Tuning a helical minibinder against a YbjN domain protein

The target was a YbjN domain-containing protein from Actinomyces, possibly a single domain of it. Its binding site lay across several beta strands and the adjoining loops, where acidic side chains sat alongside nonpolar and basic ones.

Target sequence: MITGPMGYGVRRHEEEDHACLLGTWDGFPFVIEEPEEHPGWLLVSGDAEEPVSPGERDEVAASVNDWNREKYYPTVCLVETPVGTVVRATYLVDLTSGVTSEQLRLHLDTALSACTQALSHVGPLLPEL

The binder was a 75-residue miniprotein with three helices, starting from this sequence: MSPEERRWERYVRIHKRHVKAARRLKRKGRITPEEYARLMQFKIDFLRFAAAGNLDSAHGVLKAQKAALDKVYAQ

This is the structural model for those sequences.
């Protein structure tokens, strides 16, 4: 297991010629990768743990839109998966000019903090029930 | 190894086969870039559910991905 820059427990996952890091942060599942289509870029994405029920969809979509309108990052989307609709927060940054280890650590810390904040904030008006 | 961890590893192996198949189809020109992107969306969905330990949902994604691959192979 490869530990991330902030000491988080993460798991390295390899697929032929592509690798990513999998883990959880504040209870949310995350994938950290260099996207196949964009070498030198950093992609950090996480999902809300609870799926969005059909009855909640419009309220959650409004919450997602409000977030994206008010924040420069992360981008939040409703994503249709084969097994249900989820809220996904995404932080994507172009690092092709290169970064120091310290700069990379800052990007990861920023991405994880911002994504967990978004995932904790976005949701239906009645989530506590 | 726990039963949940054995199940996770089994699903990861199936996932890797599906991703390898999608990449081979792309290299051989058997699918369009759009079809490839759709197949790789299943990878993204799977990894998030697996990272959460949600093995039932991860399995559902694998089944949908296999169905999509089977459709391509039937062409």
């Amino acid at each position: 297991m490869i530990t991330g820059p902030m000491g988080y427990g993460v798991r390295r996952h390899e697929e032929e010629d592509h690798a990513c890091l999998l883990g959880t942060w504040d209870g949310f599942p995350f994938v950290i990768e260099e996207p196949e289509e964009h070498p030198g870029w950093l992609l950090v994405s996480g999902d809300a743990e609870e799926p969005v029920s059909p009855g909640e969809r419009d309220e959650v979509a409004a919450s997602v839109n409000d977030w994206n309108r008010e924040k420069y990052y992360p981008t939040v989307c409703l994503v249709e998966t084969p097994v249900g609709t989820v809220v996904r927060a995404t932080y994507l940054v172009d690092l092709t000019s290169g970064v120091t280890s310290e700069q990379l650590r800052l990007h990861l810390d920023t991405a994880l903090s911002a994504c967990t904040q978004a995932l904790s904030h976005v949701g239906p008006l009645l989530p506590e029930l | 190894m726990s039963p949940e961890e054995r199940r996770w590893e089994r699903y990861v192996r199936i996932h890797k086969r599906h991703v390898k198949a999608a990449r081979r189809l792309k290299r051989k020109g058997r699918i369009t870039p759009e079809e490839y992107a759709r197949l790789m969306q299943f990878k993204i969905d799977f990894l998030r559910f697996a990272a959460a330990g949600n093995l039932d949902s991860a399995h559902g994604v694998l089944k949908a991905q296999k169905a999509a691959l089977d459709k391509v192979y039937a062409q």

Each trial mutated the best design so far, called the template, and was compared with it. The structures and binding effects described here, however plausible, were computed and not measured.

Trial 1 put tryptophan in place of Phe49 in the binder's second helix, and predicted affinity fell. The phenylalanine had rested against the target's Thr81, Val83 and Val86. The variant could not be placed reliably on the target, so crowding by the larger ring was only a possible explanation. Phe49 stayed.

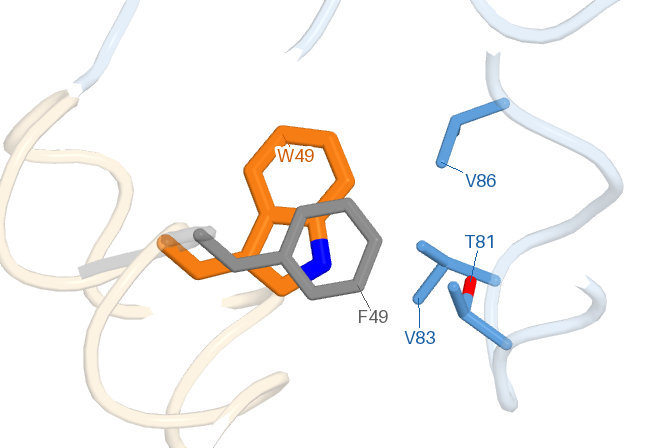
Tryptophan (orange) in place of binder Phe49 (gray), with target Thr81, Val83 and Val86 (blue). Dashes in these pictures mark polar contacts in a single prediction; the discussion ignores those that don't recur across predictions.

With tyrosine in place of Arg27 in the first helix, trial 2 gave lower predicted affinity. The arginine had no persistent contact with the target, and the variant's position was uncertain, so the contacts did not explain the loss. The mutation was dropped.

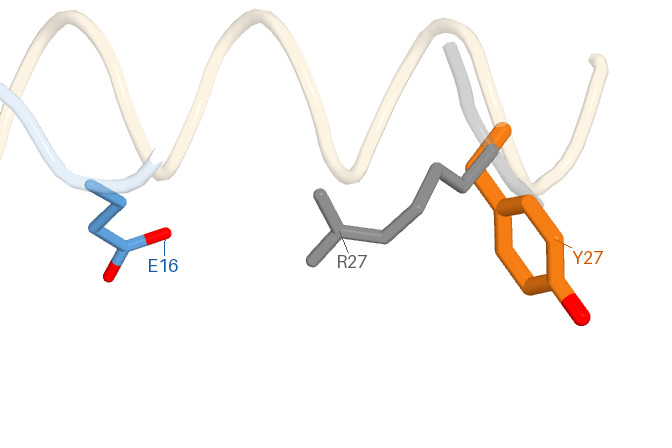
Tyrosine in place of binder Arg27, with target Glu16.

Trial 3 combined asparagine in place of Arg23 with threonine in place of Asp45, and predicted affinity fell. From the first helix, Arg23 had formed salt bridges with target Glu15 and Glu36; from the second, Asp45 had paired with target Arg88. Neutral replacements could not keep those charge pairs, but no dependable complex emerged, and neither mutation could be blamed alone. Both were discarded.

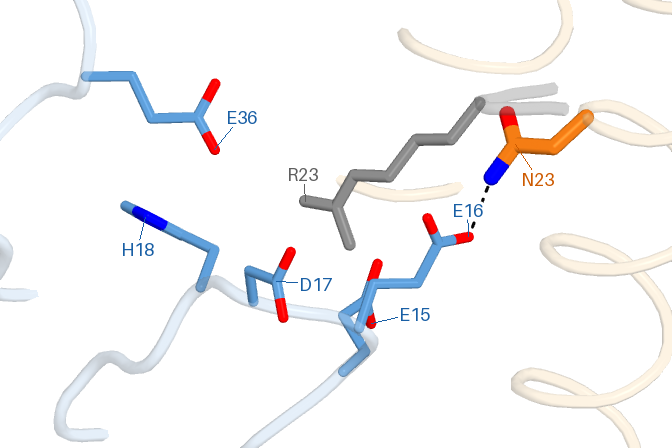
Asparagine in place of binder Arg23, with target Glu15, Glu16 and Glu36.

Leucine in place of Val12, in the first helix, lowered predicted affinity in trial 4. The valine had only grazed target His13. A longer side chain can sometimes fill such a gap, but this variant had no trustworthy bound structure, and the cause remained unclear. Val12 was retained.

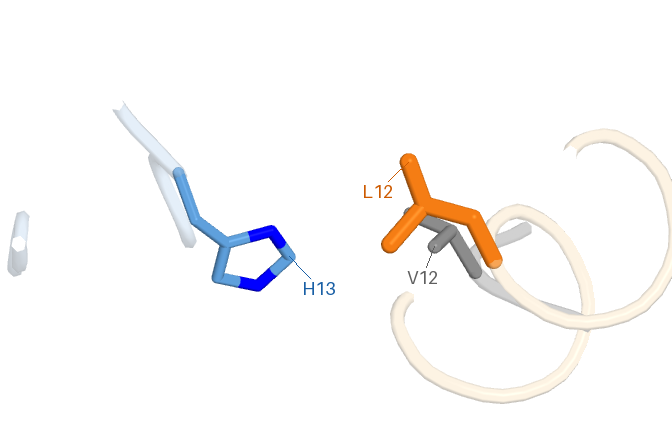
Leucine in place of binder Val12, with target His13.

In trial 5, histidine went in place of Lys43 in the second helix, and predicted affinity was lower. The lysine had made salt bridges with target Glu15 and Glu33. Histidine is shorter and mostly uncharged at neutral pH, so it probably served this acidic pair poorly, although its own contacts could not be established. The template was unchanged.

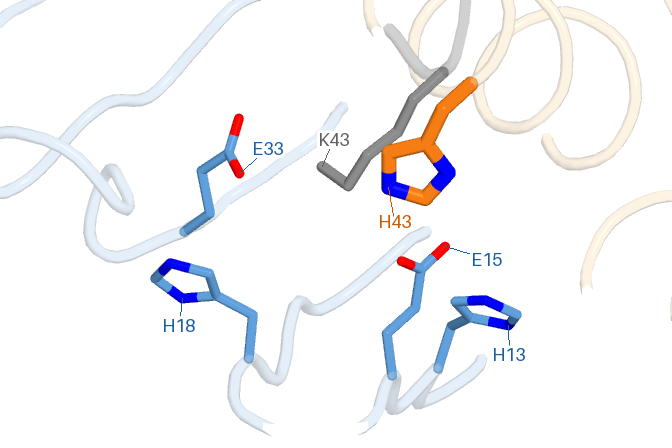
Histidine in place of binder Lys43, with target His13, Glu15, His18 and Glu33.

Trial 6 tested histidine in place of Leu47, one turn further along. Predicted affinity fell. The leucine had lain against target His13 and Leu22, and a polar ring may have been a poor substitute in that packing, though the variant's placement was too doubtful to tell. Leu47 stayed.

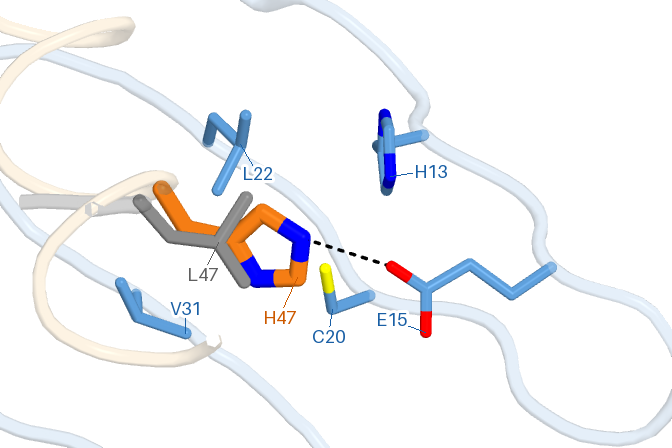
Histidine in place of binder Leu47, with target His13, Leu22 and Val31.

Trial 7 put leucine in place of Arg48 in the second helix, and predicted affinity rose sharply. The arginine had touched target Val31 and Asp47 and hydrogen-bonded to Ser45, but it had also held a positive charge close to the target's Arg88. Leucine settled across the target's strands, against Pro29, Phe30, Val31, Ser45, Gly46, Asp47 and Arg88. Elsewhere, binder Arg23 gained a salt bridge with target Glu16.

Broader packing and relief from charge repulsion probably outweighed the lost hydrogen bond. Even charged residues offer carbon atoms to pack against, so a patch that looks polar in sequence can suit a nonpolar partner. This variant became the template.

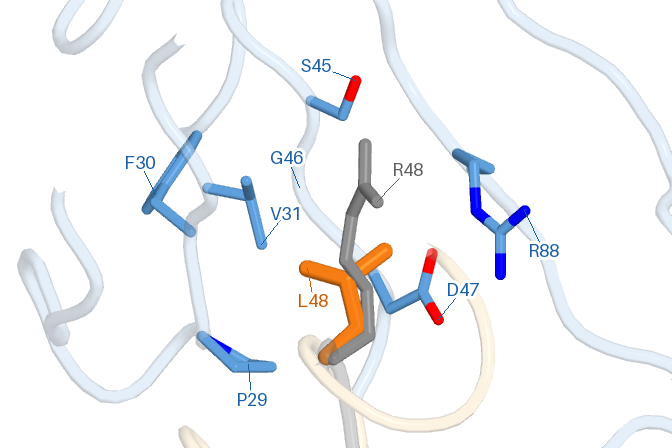
Leucine in place of binder Arg48, with target Pro29, Val31, Ser45, Asp47 and Arg88.

Valine in place of Ile44, also in the second helix, left predicted affinity about the same in trial 8. The isoleucine had leaned on target Val31, whereas the shorter valine only brushed target Glu33 and Arg88. Binder Glu5 picked up a contact with target Pro5. These shifts apparently mattered little or cancelled out, and Ile44 was kept.

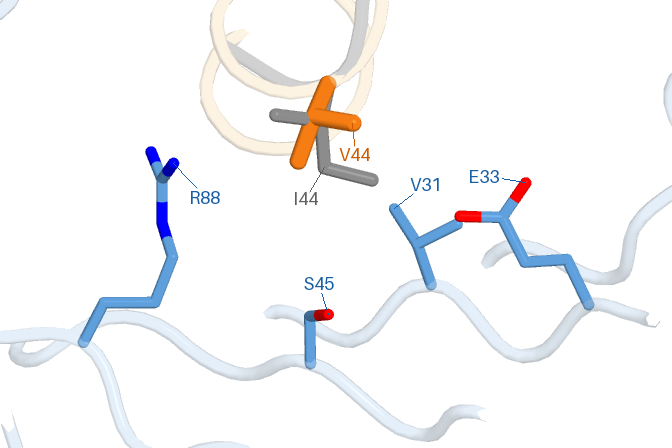
Valine in place of binder Ile44, with target Val31, Glu33, Ser45 and Arg88.

Trial 9 paired arginine in place of Asp45 with tyrosine in place of Phe49. Predicted affinity was far lower, and no credible bound arrangement was found. Reversing the charge could have turned attraction to target Arg88 into repulsion, while tyrosine's hydroxyl may have been unwelcome beside target Val83 and Val86. The effects could not be separated, and neither mutation was kept.

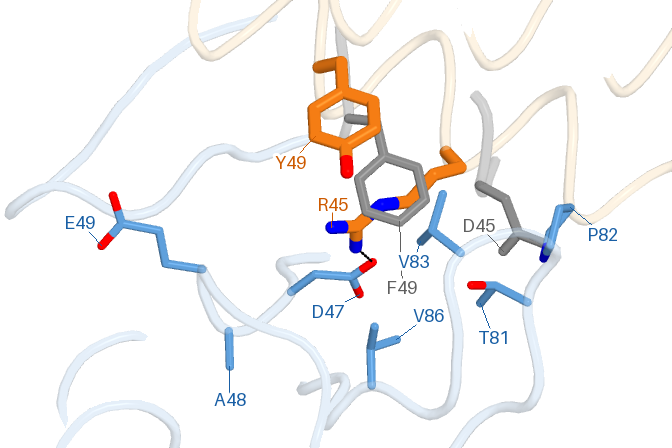
Arginine in place of binder Asp45 and tyrosine in place of Phe49, with target Thr81, Pro82, Val83 and Val86.

In trial 10, with alanine in place of Val19 in the first helix, predicted affinity held roughly steady. The valine had packed against target Glu15, which alanine scarcely reached. Binder Lys20 and Arg23 lost contacts with target Glu16, and Arg23 traded its hydrogen bond to the Glu15 backbone for packing. This region seemed tolerant of rearrangement, and the template stood.

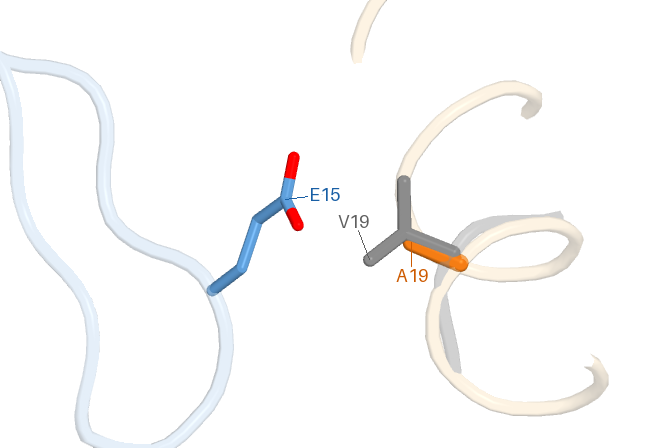
Alanine in place of binder Val19, with target Glu15.

Trial 11 introduced leucine in place of Phe42 in the second helix, and predicted affinity was higher. Both side chains met Pro82 in a target loop, so the smaller, more flexible leucine may simply have fitted better. Binder Lys26 gained a salt bridge with target Glu36, while binder Arg23 and Lys43 lost theirs with target Glu16 and Glu15, respectively. The contacts gave no clear reason for the gain. Leu42 joined Leu48 in the template.

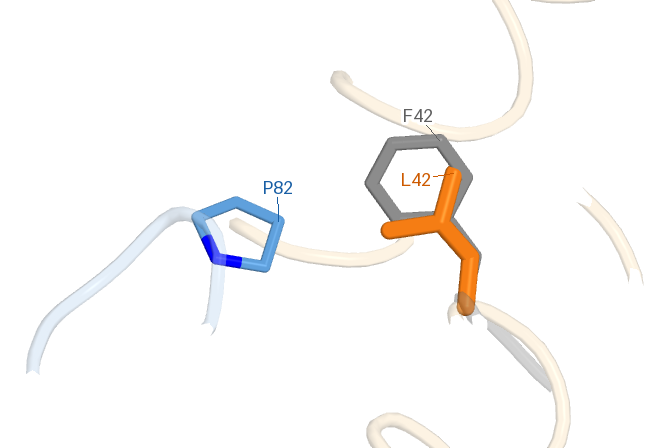
Leucine in place of binder Phe42, with target Pro82.

Trial 12 made two mutations in the first helix, tyrosine in place of Trp8 and lysine in place of Arg27, and predicted affinity hardly moved. The tryptophan had rested on target Arg11, while the smaller tyrosine only skimmed it and target Leu22. Arg27, which in this template paired with target Glu16, gave way to a lysine with no lasting partner. Neither original contact appeared essential, and neither mutation was adopted.

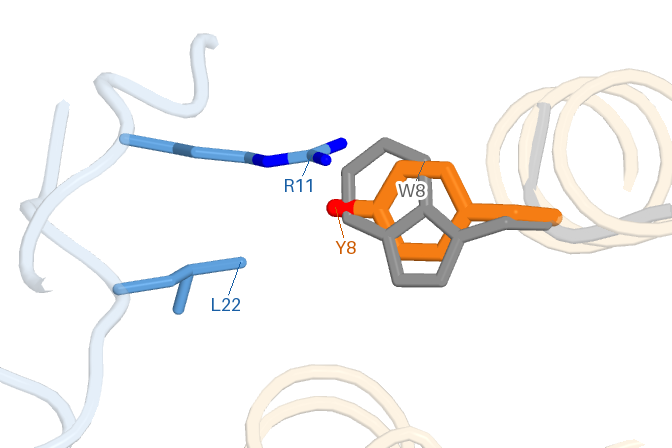
Tyrosine in place of binder Trp8, with target Arg11 and Leu22.

Tyrosine in place of Lys20 and asparagine in place of Leu48 came together in trial 13, where predicted affinity fell steeply. In the first helix, tyrosine touched target Glu16 as the lysine had. Asparagine, however, kept only target Asp47 from the leucine's broad footprint, and binder Phe49 lost touch with target Val86. Asparagine is close to leucine in size but polar, making lost nonpolar packing the likelier cause, though the pairing left that unproven. Both were rejected.

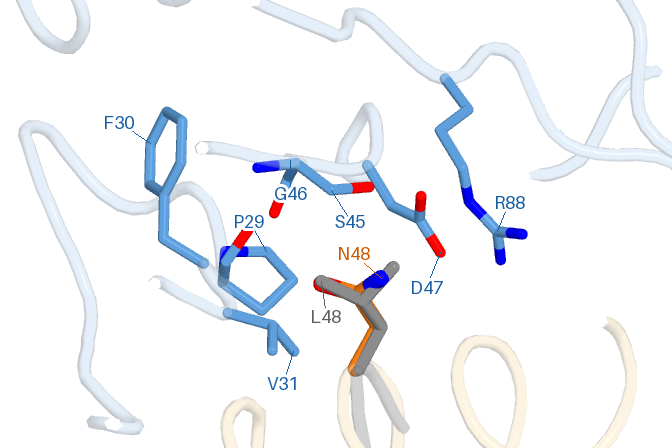
Asparagine in place of binder Leu48, with target Pro29, Val31, Asp47 and Arg88.

Trial 14 used threonine in place of Ile44 and isoleucine in place of Val72, and predicted affinity was essentially unchanged. In this template Ile44 made only glancing contact with target Glu33 and Arg88, and threonine did likewise. Position 72, in the third helix, had no regular target contact with either residue. Little seemed at stake at either position, and the template was retained.

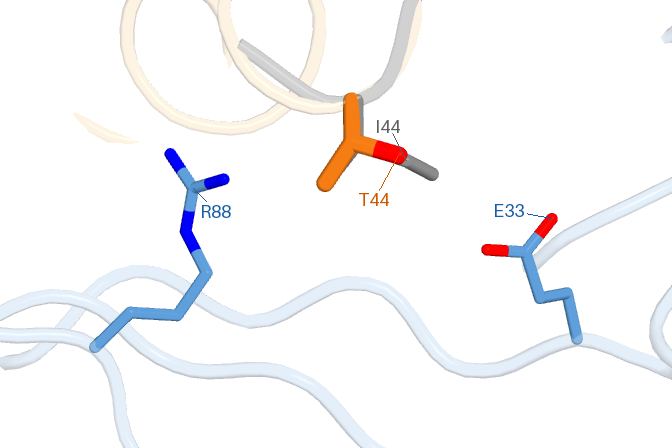
Threonine in place of binder Ile44, with target Glu33 and Arg88.

With alanine in place of Arg23, trial 15 showed about the same predicted affinity. The arginine's salt bridges with target Glu15 and Glu36 disappeared, as did its hydrogen bond to the Glu15 backbone, leaving alanine against target Glu16. Binder Lys43 regained its salt bridge with Glu15, which may have compensated. Surface salt bridges also compete with water and can be worth less than they look. Arg23 stayed.

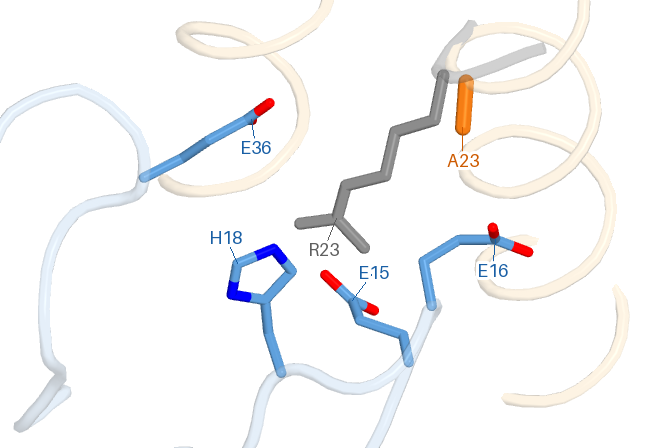
Alanine in place of binder Arg23, with target Glu15, Glu16, His18 and Glu36.

Trial 16 put histidine in place of Lys26 in the first helix, with no appreciable change in predicted affinity. The lysine had paired with target Glu36, and histidine found no stable contact. That charge pair with a target loop seemed dispensable, but the mutation offered no gain and was set aside.

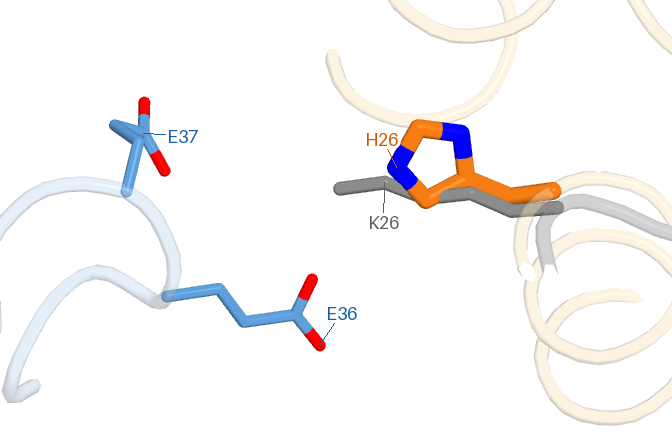
Histidine in place of binder Lys26, with target Glu36 and Glu37.

When trial 17 tried valine in place of Leu48, predicted affinity fell. Valine still reached target Pro29, Val31 and Asp47, but not Phe30, Ser45, Gly46 or Arg88. Contacts shifted elsewhere too, with target Arg11 losing binder Trp8 and gaining a hydrogen bond to the binder's backbone. This single mutation suggested that nonpolar character was not enough here, and that leucine's extra reach mattered. Leu48 remained.

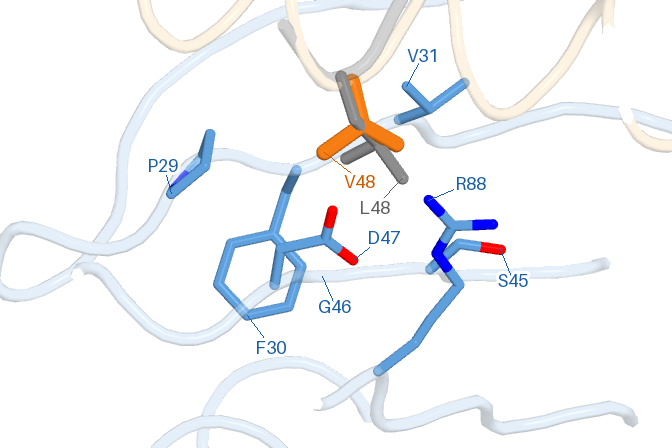
Valine in place of binder Leu48, with target Pro29, Phe30, Val31 and Asp47.

Trial 18 combined phenylalanine in place of the binder's His18 with arginine in place of Lys43, and predicted affinity rose. Position 18, in the first helix, made no sustained target contact before or after. The lysine had touched target Glu15 but formed a salt bridge only with Glu33, whereas arginine bridged to both, as its broad, charged tip is well suited to do. Among other shifts, binder Ile44 regained target Val31, and binder Trp8 left target Arg11.

Arginine offered the more visible explanation, but phenylalanine might have helped the binder's own fold, and neither was tested alone. Both entered the template.

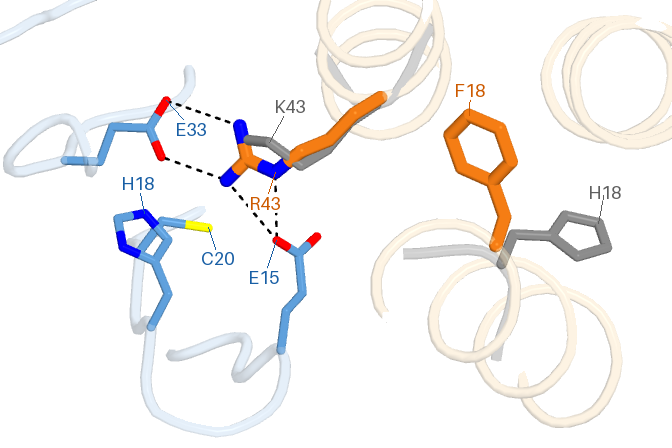
Arginine in place of binder Lys43 and phenylalanine in place of binder His18, with target Glu15, His18, Cys20 and Glu33.

Trial 19 put arginine in place of Leu48 and leucine in place of Ala64. Predicted affinity was much lower. Arginine made a hydrogen bond to target Ser45 and a salt bridge with Asp47, but gave up Pro29, Phe30 and Gly46 and again approached the positive Arg88. In the third helix, Leu64 touched target Pro82 as alanine had, while binder Leu42 lost that contact. The result agreed with trial 7, although crowding by Leu64 may have contributed. Neither mutation was carried forward.

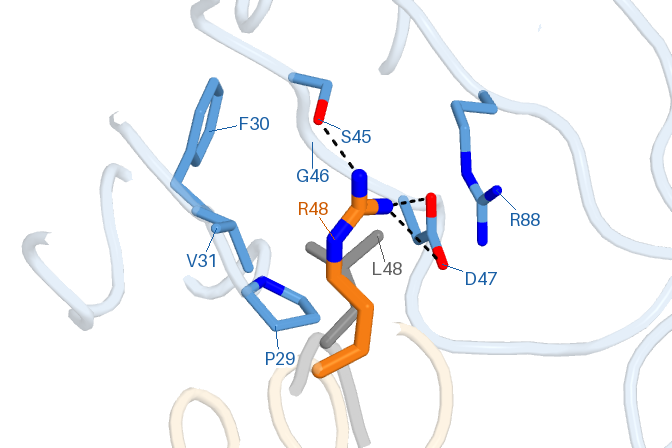
Arginine in place of binder Leu48, with target Val31, Ser45, Asp47 and Arg88.

The best design overall was the template from trial 18, with far higher predicted affinity than the start and a confidently modelled interface. It carried phenylalanine in place of His18, leucine in place of Phe42, arginine in place of Lys43 and leucine in place of Arg48.

Final sequence: MSPEERRWERYVRIHKRFVKAARRLKRKGRITPEEYARLMQLRIDFLLFAAAGNLDSAHGVLKAQKAALDKVYAQ

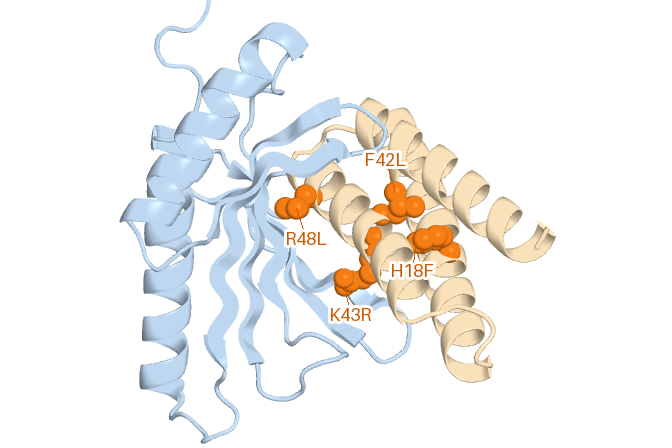
The final complex, with the target pale blue, the binder pale orange and side chains differing from the start as orange spheres.

Against this target, the predictions favored an interface carried mainly by the binder's second helix. The clearest preference was for leucine at position 48, uncharged beside target Arg88 and long enough to cover the neighboring strands. They also favored keeping Leu47 against target His13, Leu22 and Val31, keeping Phe49 against target Thr81 and Val83, and using leucine at 42 beside target Pro82. Around this packing, the preferred designs matched charges, with a long positive side chain at 43 for target Glu15 and Glu33, and aspartate at 45 for target Arg88, though Asp45 was never mutated alone.

Individual salt bridges from binder positions 23, 26 and 27 appeared less important. The predictions argued against a positive, polar or shorter side chain at 48, histidine at 43 or 47, tryptophan at 49 and, for reasons the contacts did not reveal, leucine at 12 or tyrosine at 27.